# Fitting a nanobody to the sheet face of CyaY

An exposed β-sheet is an awkward surface to bind, because a partner must cover its hydrophobic side chains while accommodating the polar and charged groups beside them. This site on the iron donor protein CyaY, from Pseudomonadota, posed that problem with a mix of valines, aromatic rings and carboxylates. All structures and binding changes described here were computed, and none was measured.

Target sequence: MIESDFLQLTEKTFEEAEAFADANYPNSDSYREGNVLTIELEDGPSVVINRQEAMQEMWLAAPSGGFHFKHDADGSLRCTRDGVLFETYLQRALEGR

Starting nanobody: QVQLQESGGGLVQPGGSLRLSCTASESNVLFLTMGWYRQISGKERELVARIRVPRGRLDYSDSVKGRFTITRDNTKNTVYLQMNSLKRGDTAVYYCNAAVVDSSIYRDIWGQGTQVTVSS

The two are predicted to dock like this:
């Protein structure tokens, strides 16, 4: 993937993750610094989304585990181990799953 | 390899004060929280006070609100717990805790614990 396309797609992913947290967890606090987005839940653990530019991956860290994501041919961001969408893993992490 | 170094426990009379400190070793990890848990004999470990490091939100258990104050010195990776108006029910082993992310790995790091005993 061209680097500029990766950065553009992942910037949208950051924005969508923030919007999802704001809409569904209104008492959460999201904090973006460079390649790192931290979502702090009011009554739960933080979830961290980390953009790895050199590897062209998005990483998600939660108490349940660490997960790595790459874009497929259609531009969907999928887990490198099981092919599940990033959005599904984000929802699970925020639910404490 | 983050390590936590605790100090400040001891024996104190009811109504007295103690100040705990905990210093995290140098590391390239992202700190999410730093704080204190305690284990009262015969009970499960419970949250006492915590700082959510990115924005500085504070969490206190109801049992210590108004009596305990947690602060952080960002320049030294150190958190302090000022414990005032101590009661016999505050007797416990106090553990420093940090929740961190190292790459994509979420880790809970624990200190060895320090005994606080409130007795006349």
């Amino acid at each position: 993937m061209i680097e500029s396309d990766f950065l553009q797609l992942t910037e949208k992913t950051f924005e969508e993750a923030e919007a999802f947290a704001d809409a569904n967890y209104p008492n959460s606090d999201s904090y973006r610094e460079g390649n790192v987005l931290t979502i702090e839940l009011e009554d739960g653990p933080s979830v961290v989304i980390n953009r790895q530019e050199a590897m062209q991956e998005m990483w998600l860290a939660a108490p349940s585990g660490g997960f790595h994501f790459k874009h497929d041919a259609d531009g969907s961001l999928r887990c490198t181990r099981d092919g599940v969408l990033f959005e599904t893993y984000l929802q699970r992490a925020l639910e404490g799953r | 390899q983050v390590q936590l170094q605790e100090s400040g426990g001891g024996l104190v009379q009811p109504g007295g004060s103690l100040r705990l400190s905990c210093t995290a070793s140098e590391s390239n990890v992202l700190f999410l929280t730093m704080g204190w848990y305690r284990q009262i004999s015969g009970k499960e470990r419970e949250l006492v006070a915590r700082i959510r490091v990115p924005r500085g939100r504070l969490d206190y258990s109801d049992s210590v609100k108004g009596r305990f104050t947690i602060t952080r010195d960002n320049t030294k990776n150190t958190v302090y717990l000022q414990m005032n108006s101590l009661k016999r029910g505050d007797t416990a082993v106090y553990y420093c805790n940090a929740a961190v992310v190292d790459s994509s790995i979420y880790r809970d790091i624990w200190g060895q614990g320090t005994q606080v005993t409130v007795s006349s």

Numbering is sequential along each chain and follows no antibody scheme. At the start, L30 and L32 of the binder's CDR1 lay against target V48. CDR2 faced the acidic target residues D29 and E40, while CDR3 covered target W59, A61, A62 and P63. Each variant was compared with the parent sequence, the best design up to that point.

## P54->S + S103->V

The sequence containing P54->S + S103->V was predicted to bind more loosely. In CDR2, serine kept the proline's contact with target Y31 and added a hydrogen bond to target E40. In CDR3, valine lay against target W59, as serine had. These contacts did not explain the loss, and neither mutation could be singled out.

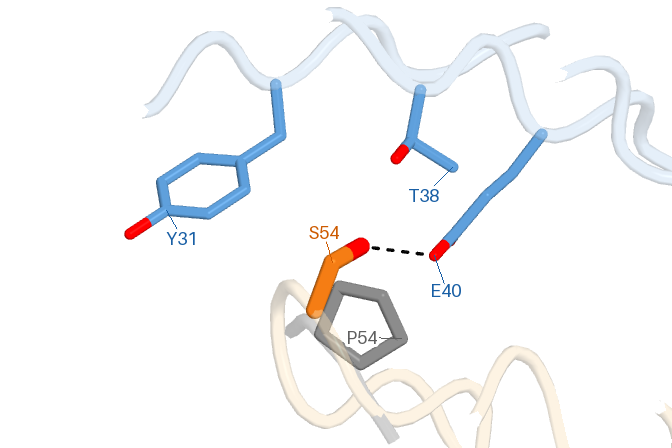
P54->S near target Y31, T38 and E40, with the old side chain gray, the new one orange and target residues blue. The close-ups each come from a single predicted structure, whose polar contacts are dashed; only those that persist from model to model count as bonds in the text.

## Y106->S

Variant Y106->S gave a large predicted loss of affinity. The CDR3 tyrosine had rested on target A62 and P63, whereas the serine variant could not be placed reliably. Losing the ring probably removed an important nonpolar contact.

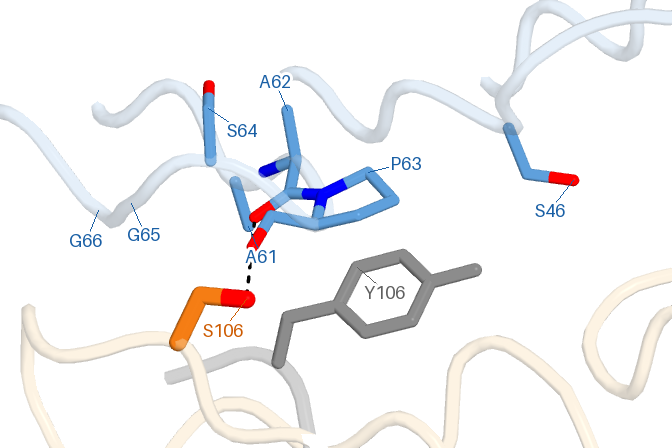
Y106->S beside target A61, A62 and P63.

## Y106->L

In this model, Y106->L appeared to leave the binder about as good at binding as before. Leucine still covered target A62 and P63 and also reached A61, suggesting that an aliphatic group could replace the ring. Elsewhere, CDR2 gained contacts while binder L30 and S103 lost theirs. The parent sequence was retained.

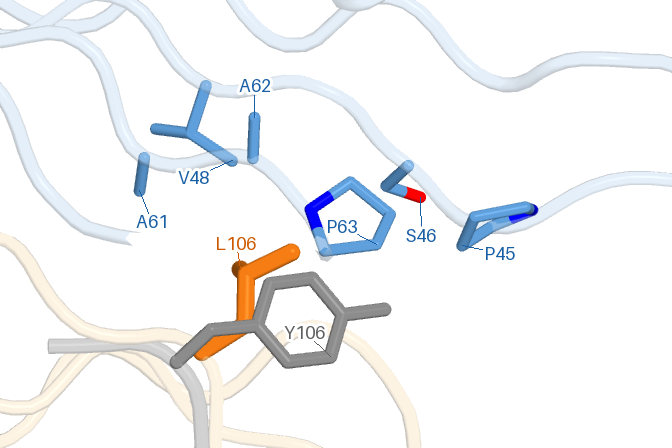
Y106->L with target V48, A61, A62 and P63.

## S103->G

The sequence containing S103->G was predicted to bind more tightly and became the parent sequence. Serine had leaned on target W59, but glycine only grazed target N50, W59 and A61, and binder R55 stopped packing against target D29. Contacts therefore did not account for the gain. Glycine may have allowed CDR3 a more comfortable backbone conformation.

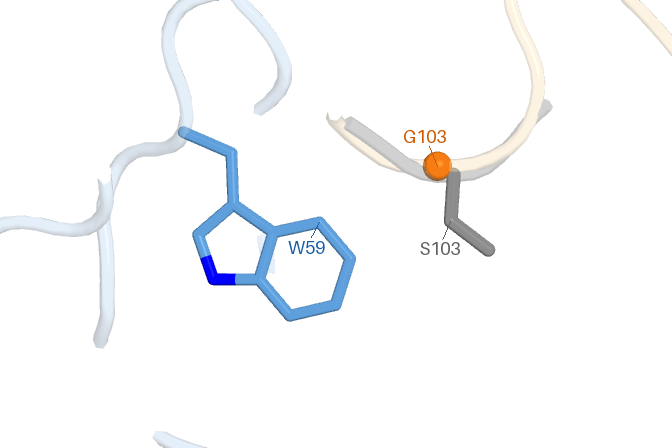
S103->G next to target W59.

## L30->Y + D108->N

Variant L30->Y + D108->N came out roughly level in predicted affinity and was not kept. Tyrosine preserved the contact with target V48, reached V36 and hydrogen-bonded to T38. Position 108 in CDR3 made no lasting target contact in either form. Either the added interactions were worth little or the two mutations offset each other.

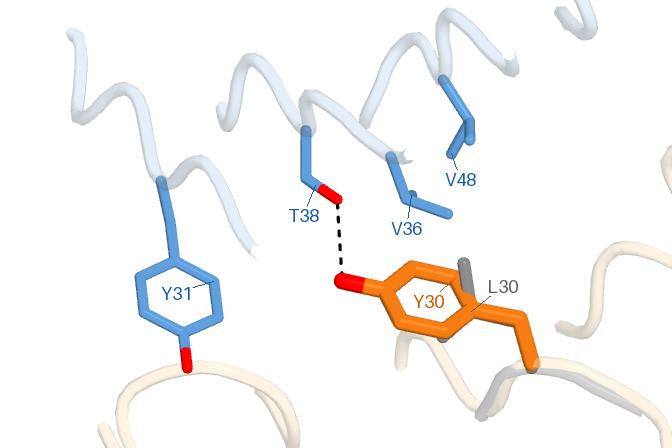
L30->Y among target Y31, V36, T38 and V48.

## V101->I + S104->K

In this model, V101->I + S104->K appeared to make the binder much worse at binding. Within CDR3, V101 had sat on target V48 and A61, while S104 touched target W59 and hydrogen-bonded to H68. Neither replacement had a dependable modelled position. Crowding by the larger side chains was plausible, but either could have been responsible.

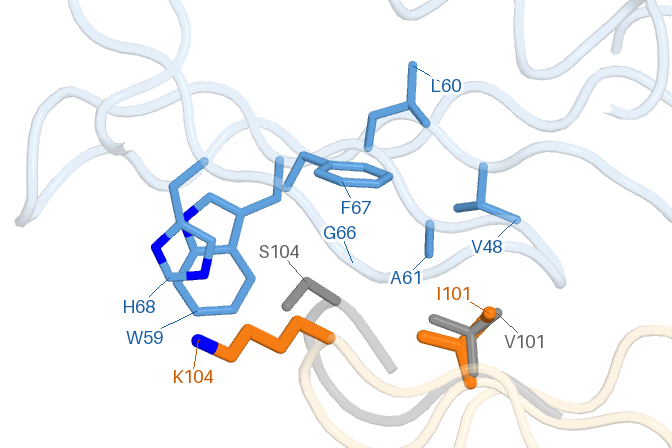
V101->I + S104->K with target V48, W59, A61 and H68.

## Y106->N

The sequence containing Y106->N was predicted to bind more loosely. Asparagine exchanged the packing against target A62 and P63 for a hydrogen bond to the A62 backbone. Together with the serine and leucine results, this suggested that nonpolar coverage mattered more here than a polar link.

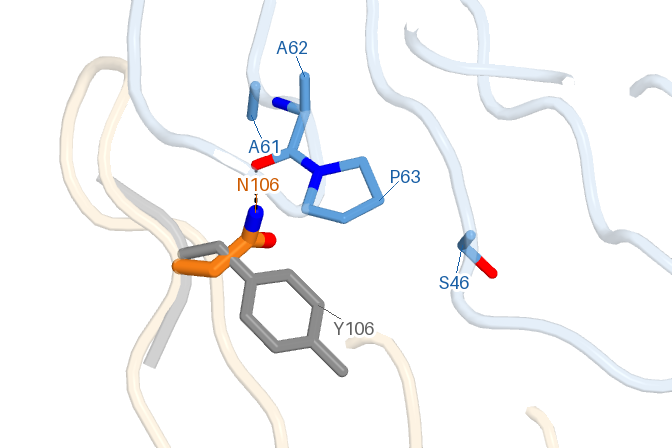
Y106->N near target S46, A61, A62 and P63.

## V101->Y

Variant V101->Y showed a predicted affinity loss. Tyrosine stayed on target V48 and A61 and added packing and a hydrogen bond to N50. However, binder L30 lost target V48, and binder S104 lost both target W59 and H68. Despite new contacts elsewhere, the large ring seemed to dislodge useful neighbours.

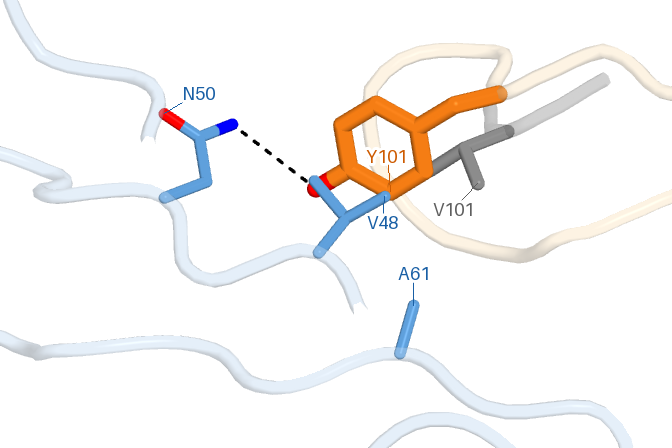
V101->Y beside target V48, N50 and A61.

## R52->K

In this model, R52->K appeared to weaken binding. This CDR2 residue lay against target E40 as either arginine or lysine, so positive charge alone seemed insufficient. The broad, flat guanidinium group may have fitted better than lysine's compact amine.

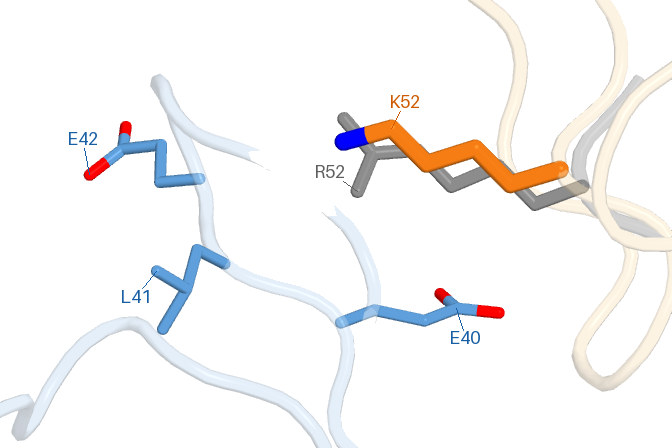
R52->K alongside target E40, L41 and E42.

## R52->F

The sequence containing R52->F was predicted to bind about as tightly as the parent sequence, which stayed in place. Phenylalanine also rested against target E40. That a neutral ring did what lysine could not supported the idea that a planar side chain suited this spot.

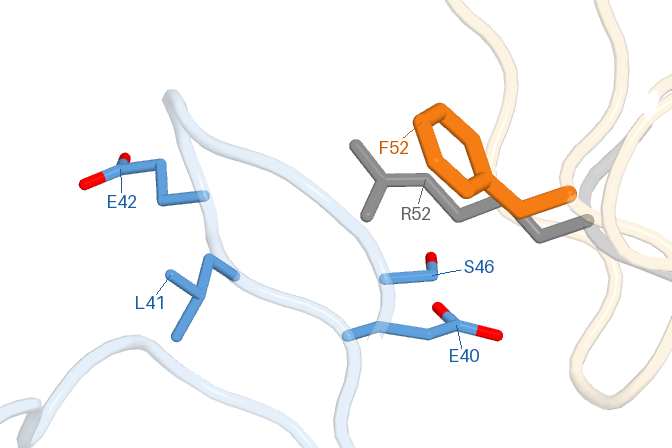
R52->F with target E40, L41, E42 and S46.

## L30->Y + F31->Y

Variant L30->Y + F31->Y produced a predicted affinity gain, and both mutations joined G103 in the parent sequence. Where leucine had touched only target V48, Y30 spanned V36, T38 and V48 and hydrogen-bonded to T38. Binder L32 also picked up target S46. Binder residue 31 had no persistent target contact before or after. Y30 was the visible change, but it had brought no gain alongside D108->N, so the credit belonged to the pair.

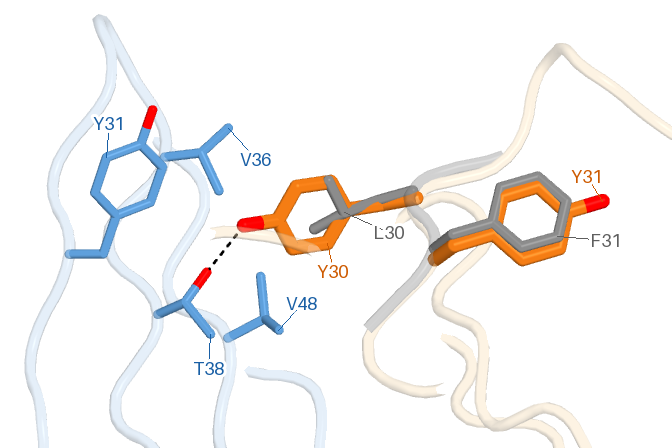
Binder mutations L30->Y + F31->Y with target Y31, V36, T38 and V48.

## R55->Y

In this model, R55->Y appeared to leave the binder far poorer at binding. The CDR2 arginine had formed a salt bridge with target D29 and lain against target Y31. Tyrosine instead touched target D29, S30 and E40, and a neutral ring between carboxylates was probably a poor substitute for the ion pair.

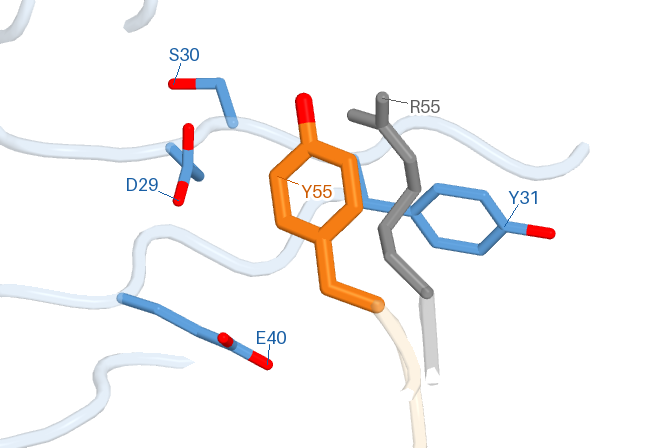
R55->Y near target D29, S30, Y31 and E40.

## L32->Q + Y106->I

The sequence containing L32->Q + Y106->I was predicted to bind far more loosely. Binder L32 had covered target S46 and V48, and binder Y106 had covered target A62 and P63. The placement of both replacements was uncertain. Since position 106 had tolerated leucine, the polar glutamine was a suspect, but β-branched isoleucine packs differently and could not be cleared.

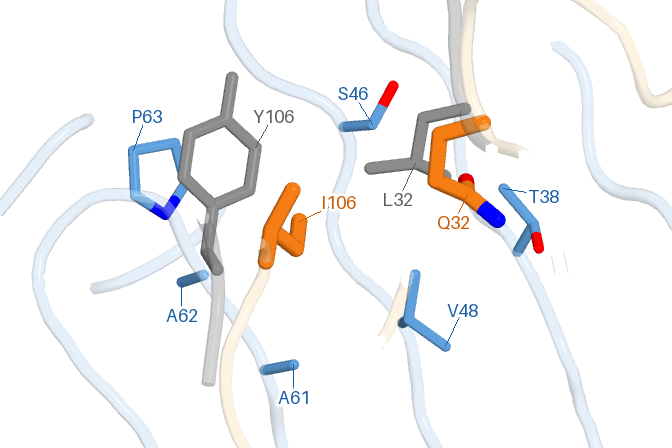
L32->Q + Y106->I with target S46, V48, A62 and P63.

## R52->E

Variant R52->E brought a steep loss in predicted affinity. In this parent sequence, arginine lay along target E40 and hydrogen-bonded to the backbone of L41 and E42. Glutamate gave up those interactions and put a negative charge near target E40, making repulsion a likely contributor.

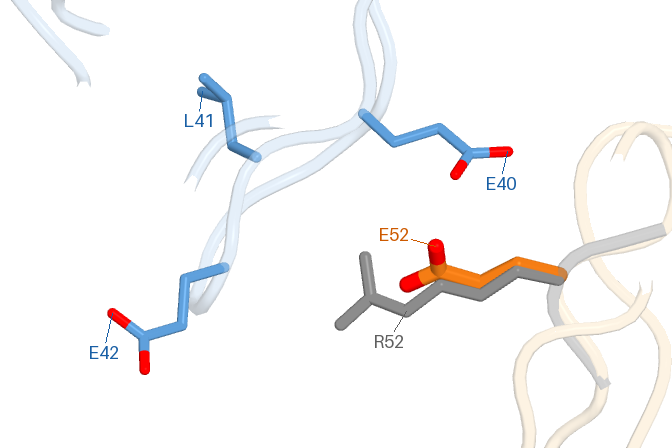
R52->E beside target E40, L41 and E42.

## L32->T + P54->W

In this model, L32->T + P54->W appeared to impair binding severely. Threonine kept target S46 but no longer reached V48, while tryptophan retained target Y31 and added E33. Lost hydrophobic coverage, the replacement of a rigid proline with a bulky ring, or both could have been responsible.

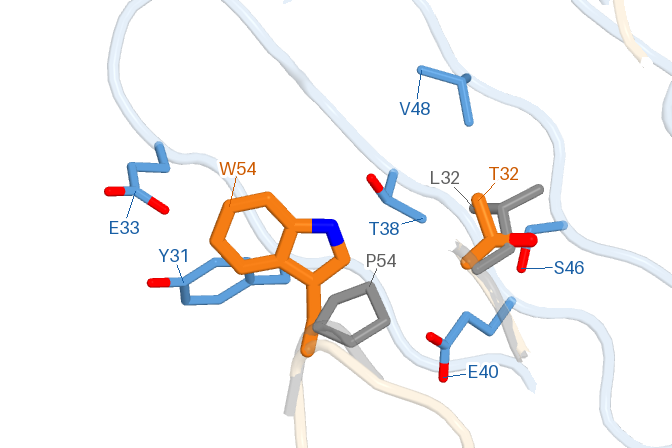
L32->T + P54->W with target Y31, E33, S46 and V48.

## Y30->H

The sequence containing Y30->H was predicted to bind much more loosely. Histidine kept the contacts with target V36 and V48 and the hydrogen bond to T38, losing only the packing against T38. That was a small change for so large an effect. Perhaps the smaller, more polar ring covered the valines less effectively.

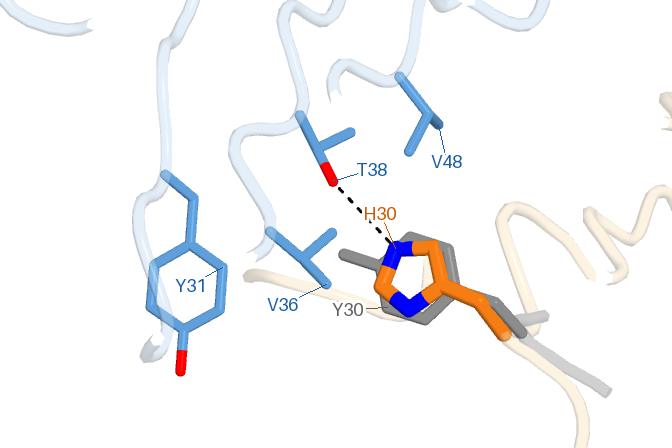
Y30->H among target Y31, V36, T38 and V48.

## G103->F + Y106->M

Variant G103->F + Y106->M registered a predicted affinity loss. Phenylalanine settled against target W59, which glycine had only brushed, and methionine added target A61 to the tyrosine's A62 and P63. The extra contacts did not explain the decline. Giving up the glycine may have undone its earlier benefit, although methionine was never tested alone.

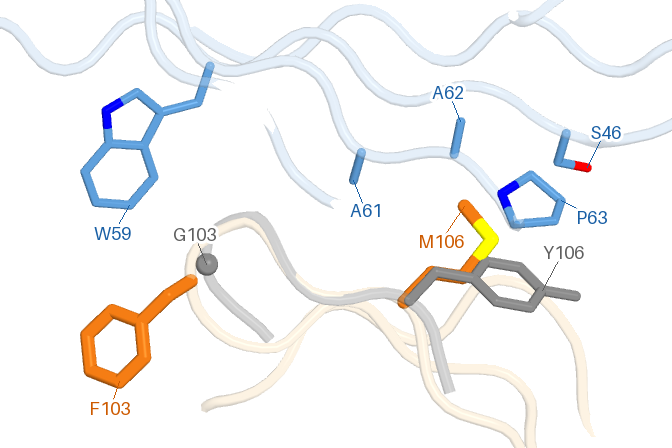
G103->F + Y106->M near target W59, A61, A62 and P63.

## L30->Y + F31->Y + S103->G

The best design overall carried L30->Y + F31->Y + S103->G. Its interface was modelled with confidence, and it was predicted to bind far better than the starting nanobody.

Final sequence: QVQLQESGGGLVQPGGSLRLSCTASESNVYYLTMGWYRQISGKERELVARIRVPRGRLDYSDSVKGRFTITRDNTKNTVYLQMNSLKRGDTAVYYCNAAVVDGSIYRDIWGQGTQVTVSS

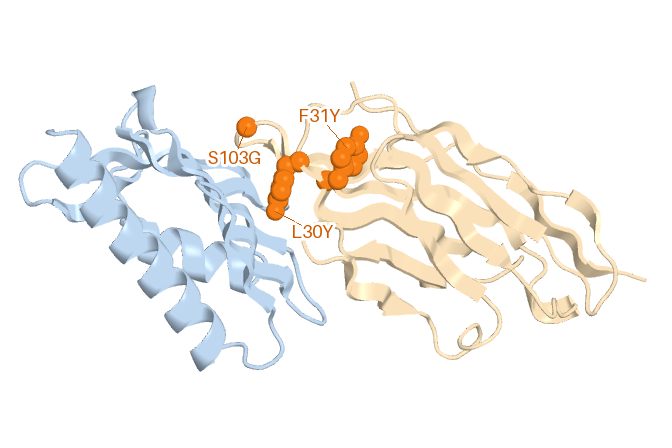
The whole final complex, with the target pale blue, the binder pale orange and side chains that differ from the start as orange spheres.

In CDR1, the predictions favored hydrophobic coverage of target V36 and V48, supplied by binder Y30 and L32. Tyrosine at 30 helped in company with tyrosine at 31, and histidine was a poor replacement for it. Both variants with a polar residue at 32 fared badly, though each carried a second mutation.

In CDR2, they favored arginine at 55 opposite target D29, which also formed a salt bridge with binder R57 in the final model. Position 52 accepted a flat side chain, arginine or phenylalanine, against target E40, while lysine and especially glutamate were disfavored. Binder P54 remained on target Y31.

In CDR3, they favored a compact valine at 101, glycine at 103, and tyrosine or leucine at 106 over target A62 and P63, with S104 keeping its hydrogen bond to target H68. They argued against a large ring at 101 and small polar residues at 106, and more generally against adding a hydrogen bond at the expense of existing nonpolar packing.